Designing an antibody against ribosomal protein bS6

Our target was bS6, a protein of the small ribosomal subunit, from Deferribacterales. The site was a largely hydrophobic face of its strands, together with a neighboring lysine-bearing loop.

Target sequence: MRVYETLFIVKPDLSQEDANKVFEQFKELIVKHNGKILHEEVWGKKTLAYKIQKFSEGYYFLINFEAEADFPKELERRFRLNESVIRFIVIKIDGKKFKLRNQPKKEETTPEEPKETVEEAKNEE

Starting antibody Fv: VH: EVQLVQSGAEVKKPGSSVKVSCKASGGSSRFYLISWVRQAPGQGLEWMGVIFIVYGSTNYAQKFQGRVTITADESTSTAYMELSSLRSEDTAVYYCARNEFFIAPVDSWGQGTLVTVSS VL: NFMLTQPHSVSESPGKTVTISCTRSSGSIDDDWVQWYQQRPGSAPTTVIYEDNKRFSGVPDRFSGSIDSSSNSASLTISGLKTEDEADYYCQSFDESDSAAVFGGGTKLTVL

This is the structural model for those sequences.
């Protein structure tokens, strides 16, 4: 079991409720594959740094989770298939750094990244 | 409030490599991008690539694909740009630039690093 | 893949208004935001305009940005010109297909 972080963006033309359903679907996917949710954040609708598919904003979601080493590839595959997800990143992180970061309480968090990088969807900057 | 401080000027021979550093200080969010932009003498700005510093994910301009490598040390808030197989036309001032991931404006530029490639 | 074309130079007298154009060669200027940067001689660039028409912190309100979809262009307008506005100005946008920033060629503004 290894610690991962995903940050993904959902289309802005959904309601917050429908965007949250997409978020729940991916949390359920993680658990279904014997993963464990360690931390989650809902950032709401935010402006993008640049337009994606002509959208200027999107719903941001962050999940820290434990999973088997072969699961991040499946998660990325499922992100690519979901028409509501316009951008994603999945990164292996250092579990010690994750525990240290998630003690402070902030509206916007500061997760650490592992040295291993997982590629984003074709729409990534 | 955000400051970017770059490493000092370098003189390099053709065929060698250069690695320029860019240290960020200030700012409230770890979710930021560092872009690298160069400017040859008397010329315009040329985008080279970008790193999402906390995750280490990168993208490079096609012109530099295969010659440029952008890396980061998130623990020191430092990005690095390495350009290999240097040629005289790589003589330029190299800038780093920062923006938060969720906001379009570049909010800080480094002071620039002159790299001179000569025999 | 597109280019952003700017005039090589423009000049105008103090107190007057100048407009610097930035024309996108293919696709639509509306496909992504346009930023504007100022660069004084010997200095790093600084942000003037972002998201087409928003002024960066500390930029005087005599600087404004606009988009003209019909001519597929962006414009930087500087009213009440001052000698300190003499600089090079760059537009910049983003090419989603390449995930790459695109800069215009730059415009030298002379205040006579």
């Amino acid at each position: 079991m290894r610690v991962y972080e995903t940050l993904f963006i959902v289309k802005p033309d959904l309601s917050q409720e429908d965007a949250n359903k997409v978020f729940e679907q991916f949390k359920e996917l993680i658990v279904k594959h014997n993963g464990k949710i360690l931390h989650e954040e809902v950032w709401g609708k935010k402006t993008l740094a640049y337009k994606i598919q002509k959208f200027s904003e999107g719903y941001y979601f962050l999940i820290n989770f434990e999973a088997e080493a072969d699961f991040p590839k499946e998660l990325e595959r499922r992100f690519r298939l979901n028409e509501s997800v316009i951008r994603f990143i999945v990164i292996k992180i250092d579990g010690k750094k994750f525990k240290l970061r998630n003690q402070p309480k902030k509206e916007e968090t500061t997760p650490e990244e592992p040295k291993e990088t997982v590629e984003e969807a074709k729409n990534e900057e | 409030e955000v400051q970017l401080v770059q490493s000092g000027a370098e003189v390099k021979k053709p065929g060698s490599s250069v690695k320029v550093s860019c240290k960020a200080s200030g700012g409230s969010s770890r979710f930021y991008l560092i872009s690298w932009v160069r400017q040859a003498p008397g010329q315009g700005l040329e985008w080279m690539g970008v790193i999402f510093i906390v995750y280490g994910s990168t993208n490079y301009a096609q012109k530099f694909q295969g010659r440029v490598t952008i890396t980061a040390d998130e623990s020191t808030s430092t990005a690095y740009m390495e350009l290999s197989s240097l040629r005289s036309e790589d003589t330029a001032v190299y800038y780093c630039a920062r923006n938060e991931f969720f906001i379009a404006p570049v909010d800080s530029w480094g002071q620039g690093t002159l790299v001179t490639v000569s025999s | 893949n597109f280019m952003l074309t700017q005039p090589h130079s423009v000049s105008e007298s103090p107190g007057k208004t100048v407009t610097i154009s930035c024309t996108r060669s293919s696709g639509s200027i509306d496909d992504d935001w346009v930023q504007w940067y100022q660069q004084r001689p010997g200095s790093a660039p600084t942000t003037v305009i972002y998201e087409d028409n928003k002024r960066f912190s500390g930029v005087p309100d005599r600087f404004s940005g606009s988009i003209d979809s019909s001519s597929n262009s962006a414009s930087l307008t500087i009213s009440g010109l001052k000698t300190e506005d003499e600089a090079d100005y760059y537009c910049q946008s983003f090419d989603e297909s390449d995930s790459a920033a695109v800069f215009g060629g730059g415009t030298k503004l002379t205040v006579l």

Numbering runs sequentially along each chain. Every structure and every shift in binding here was computed by a model, and none was measured.

At the start, heavy-chain aromatic residues covered target Leu7, Trp43, Tyr60, Ile89 and Ile91, while the light chain held the loop around target Lys51. Each design was made from, and compared with, the best so far, which we call the baseline.

1. The first design changed heavy-chain Phe52, which rested against target Ile89, to Arg. The variant's predicted affinity decreased sharply. The model could not place it confidently, but a charged side chain probably suited this hydrophobic patch poorly.

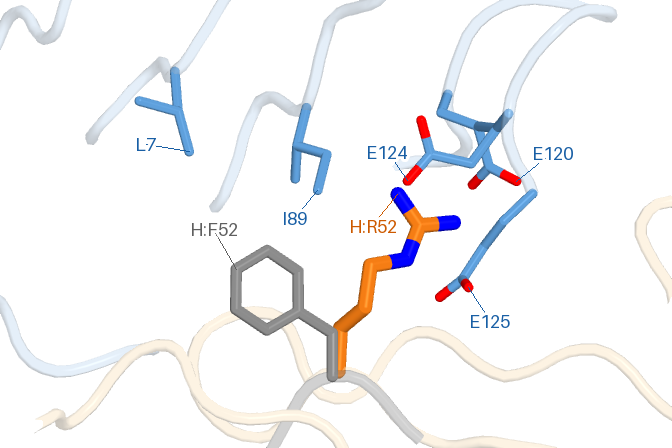
Heavy-chain Phe52 to Arg, laid onto the earlier pose, with the old side chain in gray, the new in orange, and target residues including Leu7 and Ile89 in blue. Dashes in these pictures mark polar contacts in a single prediction; the text goes by what most predictions agree on, which may be fewer bonds.

2. Next came heavy-chain Phe31 to Ile and Gly56 to Leu, with light-chain Ser99 to Ala. Phe31 had packed against target Trp43, Gly56 had grazed target Thr117, and Ser99 had no steady partner. The computation gave much weaker binding. No reliable pose emerged; losing the ring beside Trp43 may have hurt, though that change was never tried alone.

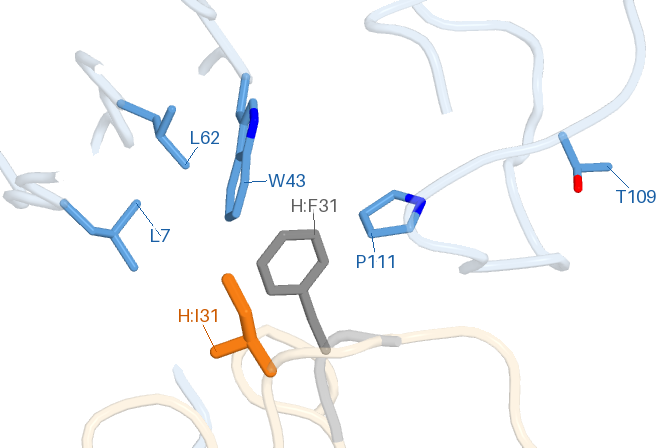
Heavy-chain Phe31 to Ile, with target Leu7, Trp43 and Leu62.

3. This design combined heavy-chain Ile103 to Gly and Ala104 to Pro with light-chain Asp32 to Asn. Both heavy-chain residues had brushed target Ala49, and Asp32 had lain against target Lys51, hydrogen-bonding to its backbone. In the model, it outperformed the baseline, and all three changes were carried forward. Asn32 kept those contacts and added target Tyr50, while Gly103 and Pro104 only grazed target Lys115. As the pose shifted, heavy-chain Glu74 gained a salt bridge to target Arg101, and heavy-chain Phe101 lost its backbone hydrogen bond to Ala49. No single change could take the credit.

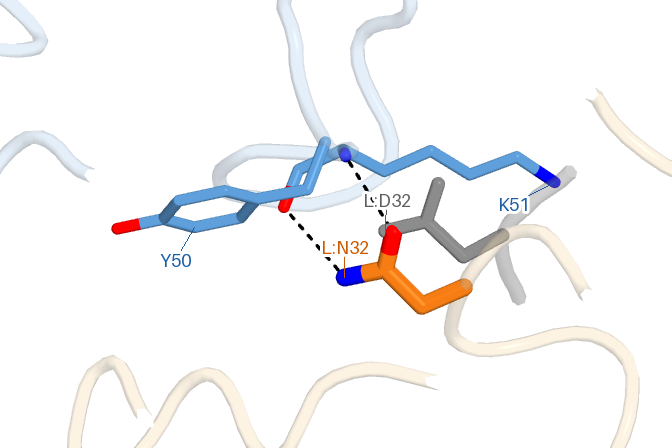
Light-chain Asp32 to Asn, with target Tyr50 and Lys51.

4. Here the heavy-chain changes were Val50 to Tyr, Glu100 to Trp and Pro104 to Lys. Val50 had touched target Glu119, while Glu100 and, faintly, Pro104 had met target Lys115. Predicted binding was worse than the baseline's. Trp100 lay against target Pro111, Glu112 and Pro114, but the other two found no steady partner. Light-chain Trp33 lost target Leu48 and Ala49, so the new packing may have come at the loop's expense.

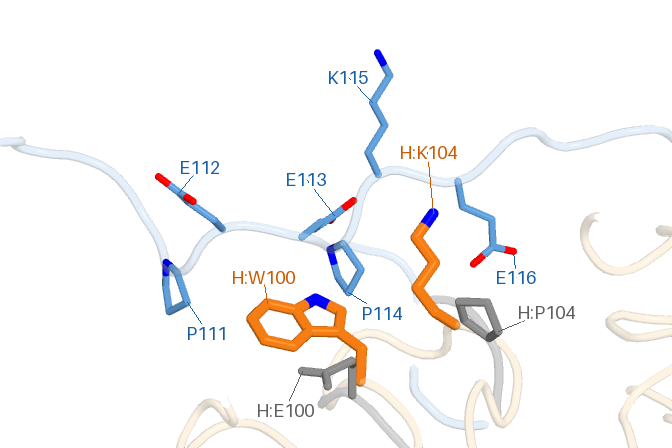
Heavy-chain Glu100 to Trp and Pro104 to Lys, with target Pro111 through Glu116.

5. Heavy-chain Phe101, whose backbone by then hydrogen-bonded to that of target Lys115, was changed to Tyr. This was predicted to make a better binder, and it became the baseline. Tyr101 packed against target Leu7 and Tyr60, although heavy-chain Glu74 lost its bridge to target Arg101. Seating the ring on the strands probably helped, but Phe had made the same contacts at the start, so the hydroxyl's role remained unclear.

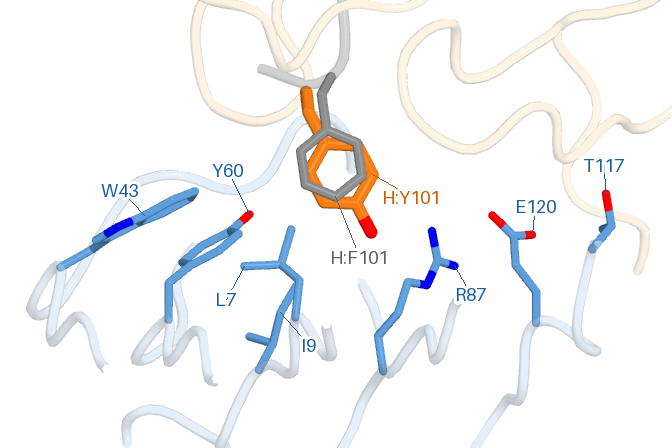
Heavy-chain Phe101 to Tyr, with target Leu7, Ile9, Trp43 and Tyr60.

6. Heavy-chain Phe102, which lay against target Trp43, Lys46 and Tyr60, was changed to Thr. Predicted affinity increased greatly, and the change was kept. Thr102 touched the same residues, the pose shifted, and heavy-chain Glu74 regained its bridge to target Arg101. Perhaps the compact, branched side chain let the antibody settle more comfortably while preserving the packing.

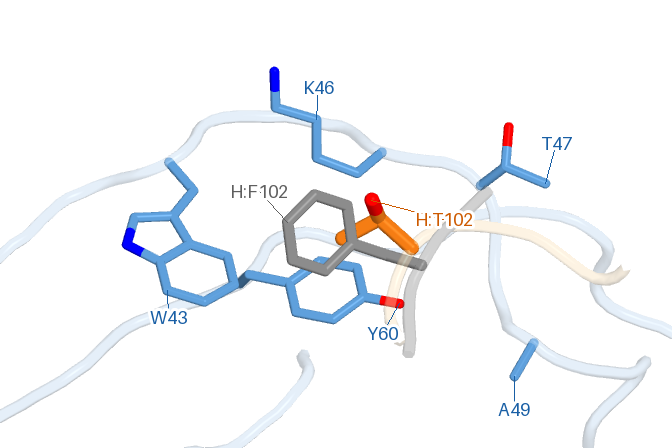
Heavy-chain Phe102 to Thr, with target Trp43, Lys46 and Tyr60.

7. Then came heavy-chain Arg30 to Ile, Ser57 to Trp and Val106 to Arg. Arg30 had leaned on target Arg101 despite their like charges, Ser57 had skimmed target Ile89 and Ile91, and Val106 had no lasting contact. Computed binding was far weaker. The antibody took a different pose, in which none of the new residues steadily engaged the target. Any relief of charge repulsion was apparently outweighed.

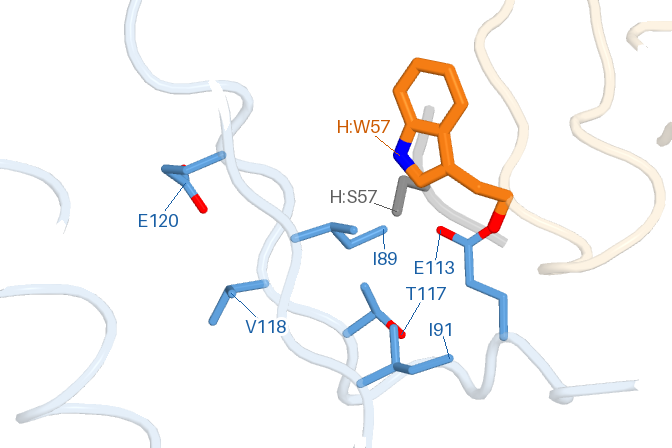
Heavy-chain Ser57 to Trp, with target Ile89 and Ile91.

8. This design took heavy-chain Thr102 to Ser and Pro104 to Ala, and light-chain Asn32 to Asp. Thr102 had packed against target Trp43, Lys46 and Tyr60, Pro104 had brushed target Thr47 through Ala49, and Asn32 had held target Lys51. It was predicted to underperform the baseline by a wide margin. With no dependable pose, the lost methyl group, a looser loop and the restored charge all remained possible causes.

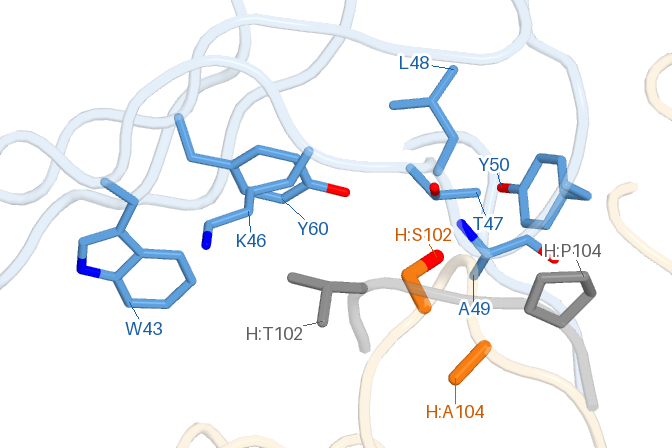
Heavy-chain Thr102 to Ser and Pro104 to Ala, laid onto the earlier pose, with target Trp43, Lys46 through Tyr50, and Tyr60.

9. Light-chain Asp31, which formed a salt bridge with target Lys54, was changed to Glu. Modelled binding was on par with the baseline, which stayed in place. Glu31 only grazed target Lys51 and Lys54, and light-chain Asp30 lost its backbone hydrogen bond to Lys51. Those polar contacts may have been worth little, as often happens where water competes for them.

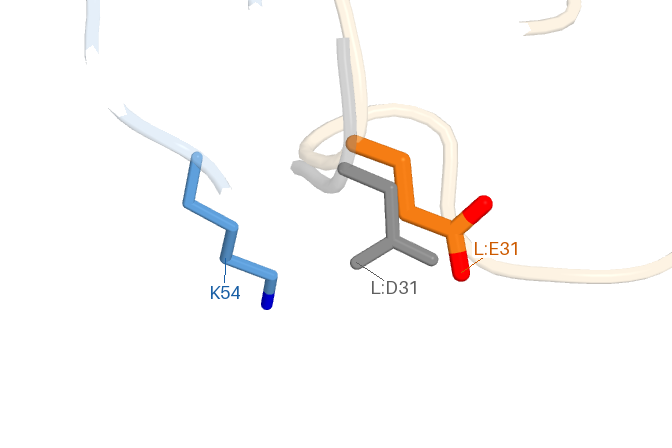
Light-chain Asp31 to Glu, with target Lys54.

10. Light-chain Asn32, hydrogen-bonded to the backbone of target Lys51, was changed to Trp. This was predicted to leave a much poorer binder. Trp32 lost the bond and scarcely reached Lys51, while light-chain Glu96 let go of target Ile52 and the Gln53 backbone. Light-chain Asp31 gained packing against target Lys54, but the bulky ring seemed to have disturbed the fit along the loop.

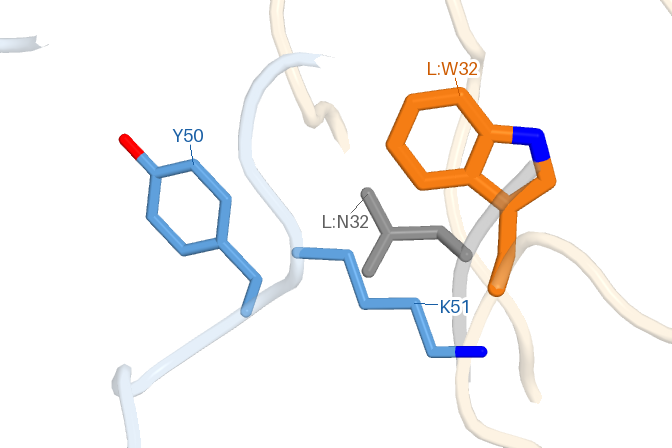
Light-chain Asn32 to Trp, with target Tyr50 and Lys51.

11. Heavy-chain Ser35, which had no steady contact with the target, was changed to Asp. Predicted affinity fell steeply. The pose was uncertain, and the contacts offered no explanation. This position usually faces inward in antibodies, so a buried charge may have unsettled the binding loops.

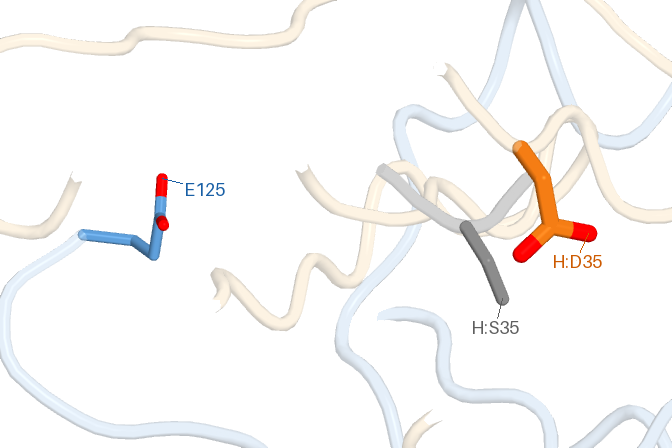
Heavy-chain Ser35 to Asp, with target Glu125.

12. Heavy-chain Gly56, then just touching target Lys115, was changed to Tyr. Computed binding was essentially unaltered, and Gly stayed. Tyr56 grazed target Lys97, and heavy-chain Glu74 lost its bridge to target Arg101. There seemed to be room for a ring, but little for it to grip.

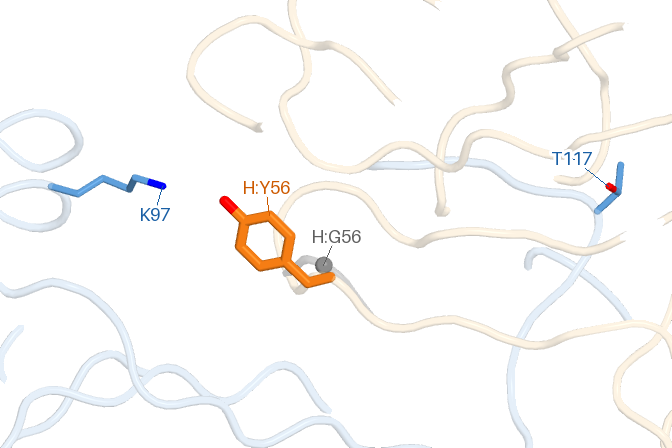
Heavy-chain Gly56 to Tyr, with target Lys97 and Thr117.

13. Next were heavy-chain Arg30 to Glu, Ser57 to Tyr and Pro104 to Phe. Arg30 had sat against target Arg101, while Ser57 had lightly touched target Ile89 and Ile91, and Pro104 target Thr47 through Ala49. In the model, the design fell far short of the baseline. It could not be placed reliably. Glu might have complemented Arg101, but its effect could not be separated from that of the two added rings.

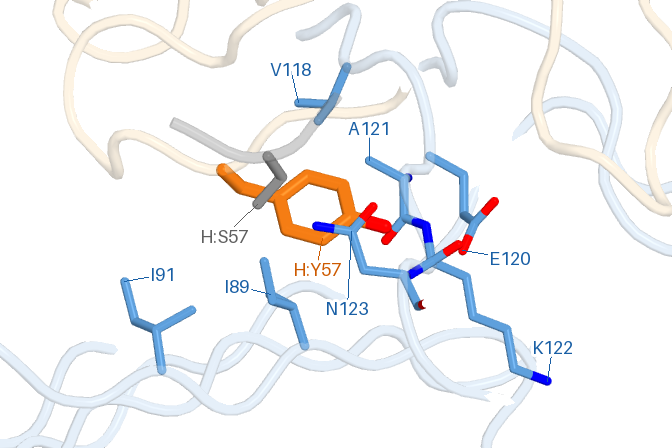
Heavy-chain Ser57 to Tyr, with target Ile89, Ile91 and Val118.

14. Heavy-chain Ser57, at the edge of target Ile89 and Ile91, was changed on its own to His. Predicted binding was level with the baseline, so Ser remained. His57 had no steady partner. In the shifted pose, heavy-chain Arg30 formed a salt bridge with target Glu5, and heavy-chain Tyr101 a backbone hydrogen bond with target Ala49, apparently without net benefit.

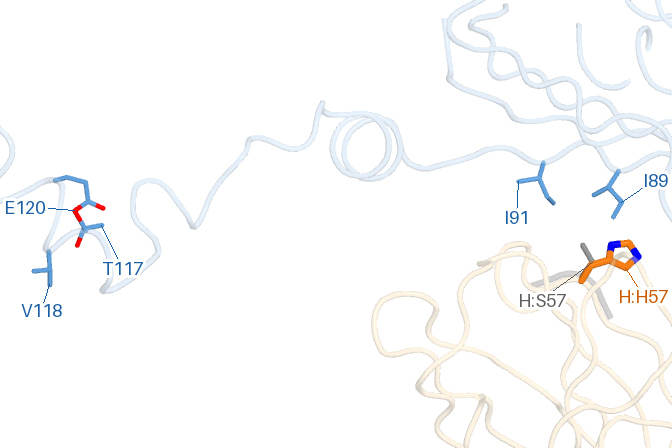
Heavy-chain Ser57 to His, with target Ile89 and Ile91.

15. Heavy-chain Val54, whose backbone hydrogen-bonded to target Lys115, was changed to Ala. This was predicted to leave binding about unchanged, and it was not carried forward. Ala54 made no lasting contact. Heavy-chain Arg30 gained a salt bridge to target Glu5 as heavy-chain Glu74 lost its own to target Arg101, so gains and losses may have cancelled.

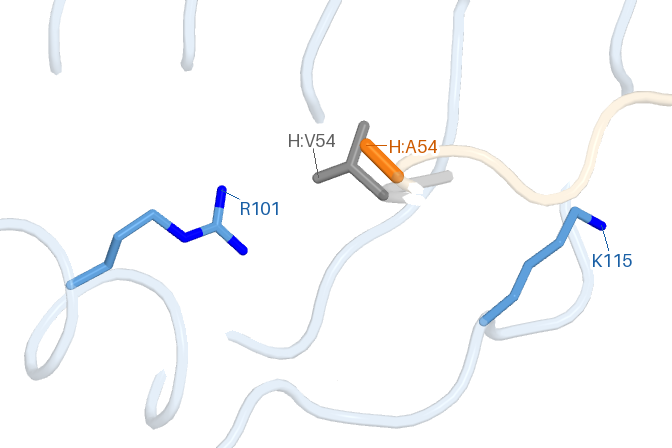
Heavy-chain Val54 to Ala, with target Arg101 and Lys115.

16. Heavy-chain Tyr101, seated on target Leu7 and Tyr60, was changed to Met. The variant's predicted affinity decreased. Met101 kept Leu7 but traded Tyr60 for target Lys115 and Glu116. Heavy-chain Phe52 lost target Leu7 and Ile89, and heavy-chain Glu74 lost target Arg101. New contacts from light-chain Asn32 to target Tyr50 and light-chain Glu96 to target Arg87 did not compensate. A flat ring probably anchored the antibody on the strands better than a flexible chain.

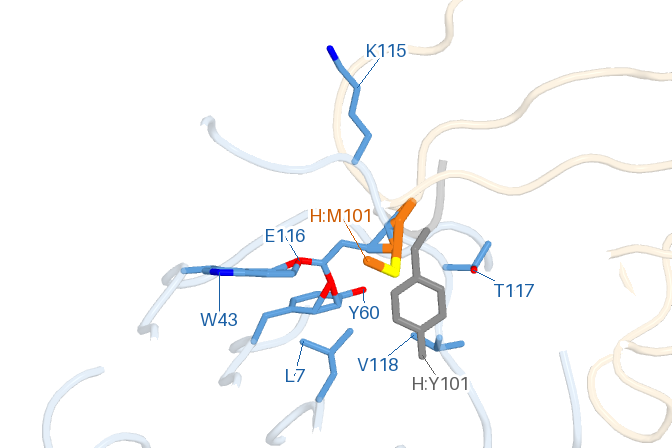
Heavy-chain Tyr101 to Met, with target Leu7, Tyr60, Lys115 and Glu116.

The best overall was design 6, with a confidently modelled interface and far better predicted binding than the start. It carried heavy-chain Phe101 to Tyr, Phe102 to Thr, Ile103 to Gly and Ala104 to Pro, plus light-chain Asp32 to Asn.

Its sequence: VH: EVQLVQSGAEVKKPGSSVKVSCKASGGSSRFYLISWVRQAPGQGLEWMGVIFIVYGSTNYAQKFQGRVTITADESTSTAYMELSSLRSEDTAVYYCARNEYTGPPVDSWGQGTLVTVSS VL: NFMLTQPHSVSESPGKTVTISCTRSSGSIDDNWVQWYQQRPGSAPTTVIYEDNKRFSGVPDRFSGSIDSSSNSASLTISGLKTEDEADYYCQSFDESDSAAVFGGGTKLTVL

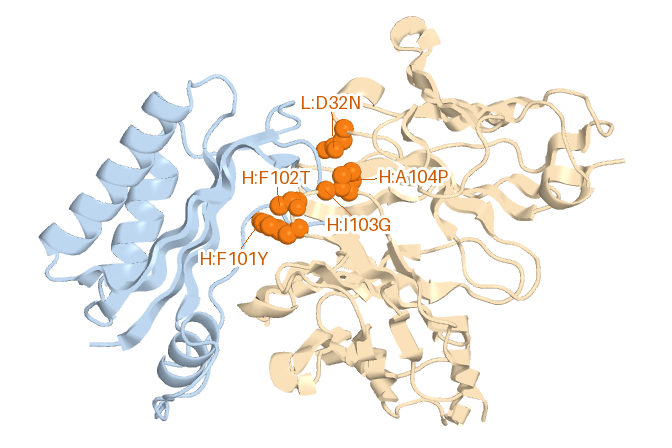
The final complex, with the target in pale blue, the antibody in pale orange, and side chains that differ from the start as orange spheres.

So what did this target want? On the strands, the predictions favored aromatic rings: heavy-chain Phe52, Tyr55 and Tyr101 over target Leu7, Tyr60, Ile89 and Ile91, with heavy-chain Phe31 beside target Trp43. At heavy-chain position 102, however, they strongly preferred compact Thr to Phe.

Along the target loop, they favored a small hydrogen-bonding residue at light-chain position 32, reaching the backbone of target Lys51. Light-chain Trp33 and Phe94 packed against target Tyr50, and light-chain Glu96 bonded to the backbone of target Gln53, though these three, like heavy-chain Tyr55, were never varied.

The predictions argued against Arg at heavy-chain position 52, Asp at 35 and Met at 101, and against Trp at light-chain position 32. Salt bridges around the rim came and went without tracking predicted binding, so the priorities appeared to be well-fitted packing on the strands and hydrogen bonds to the loop's backbone.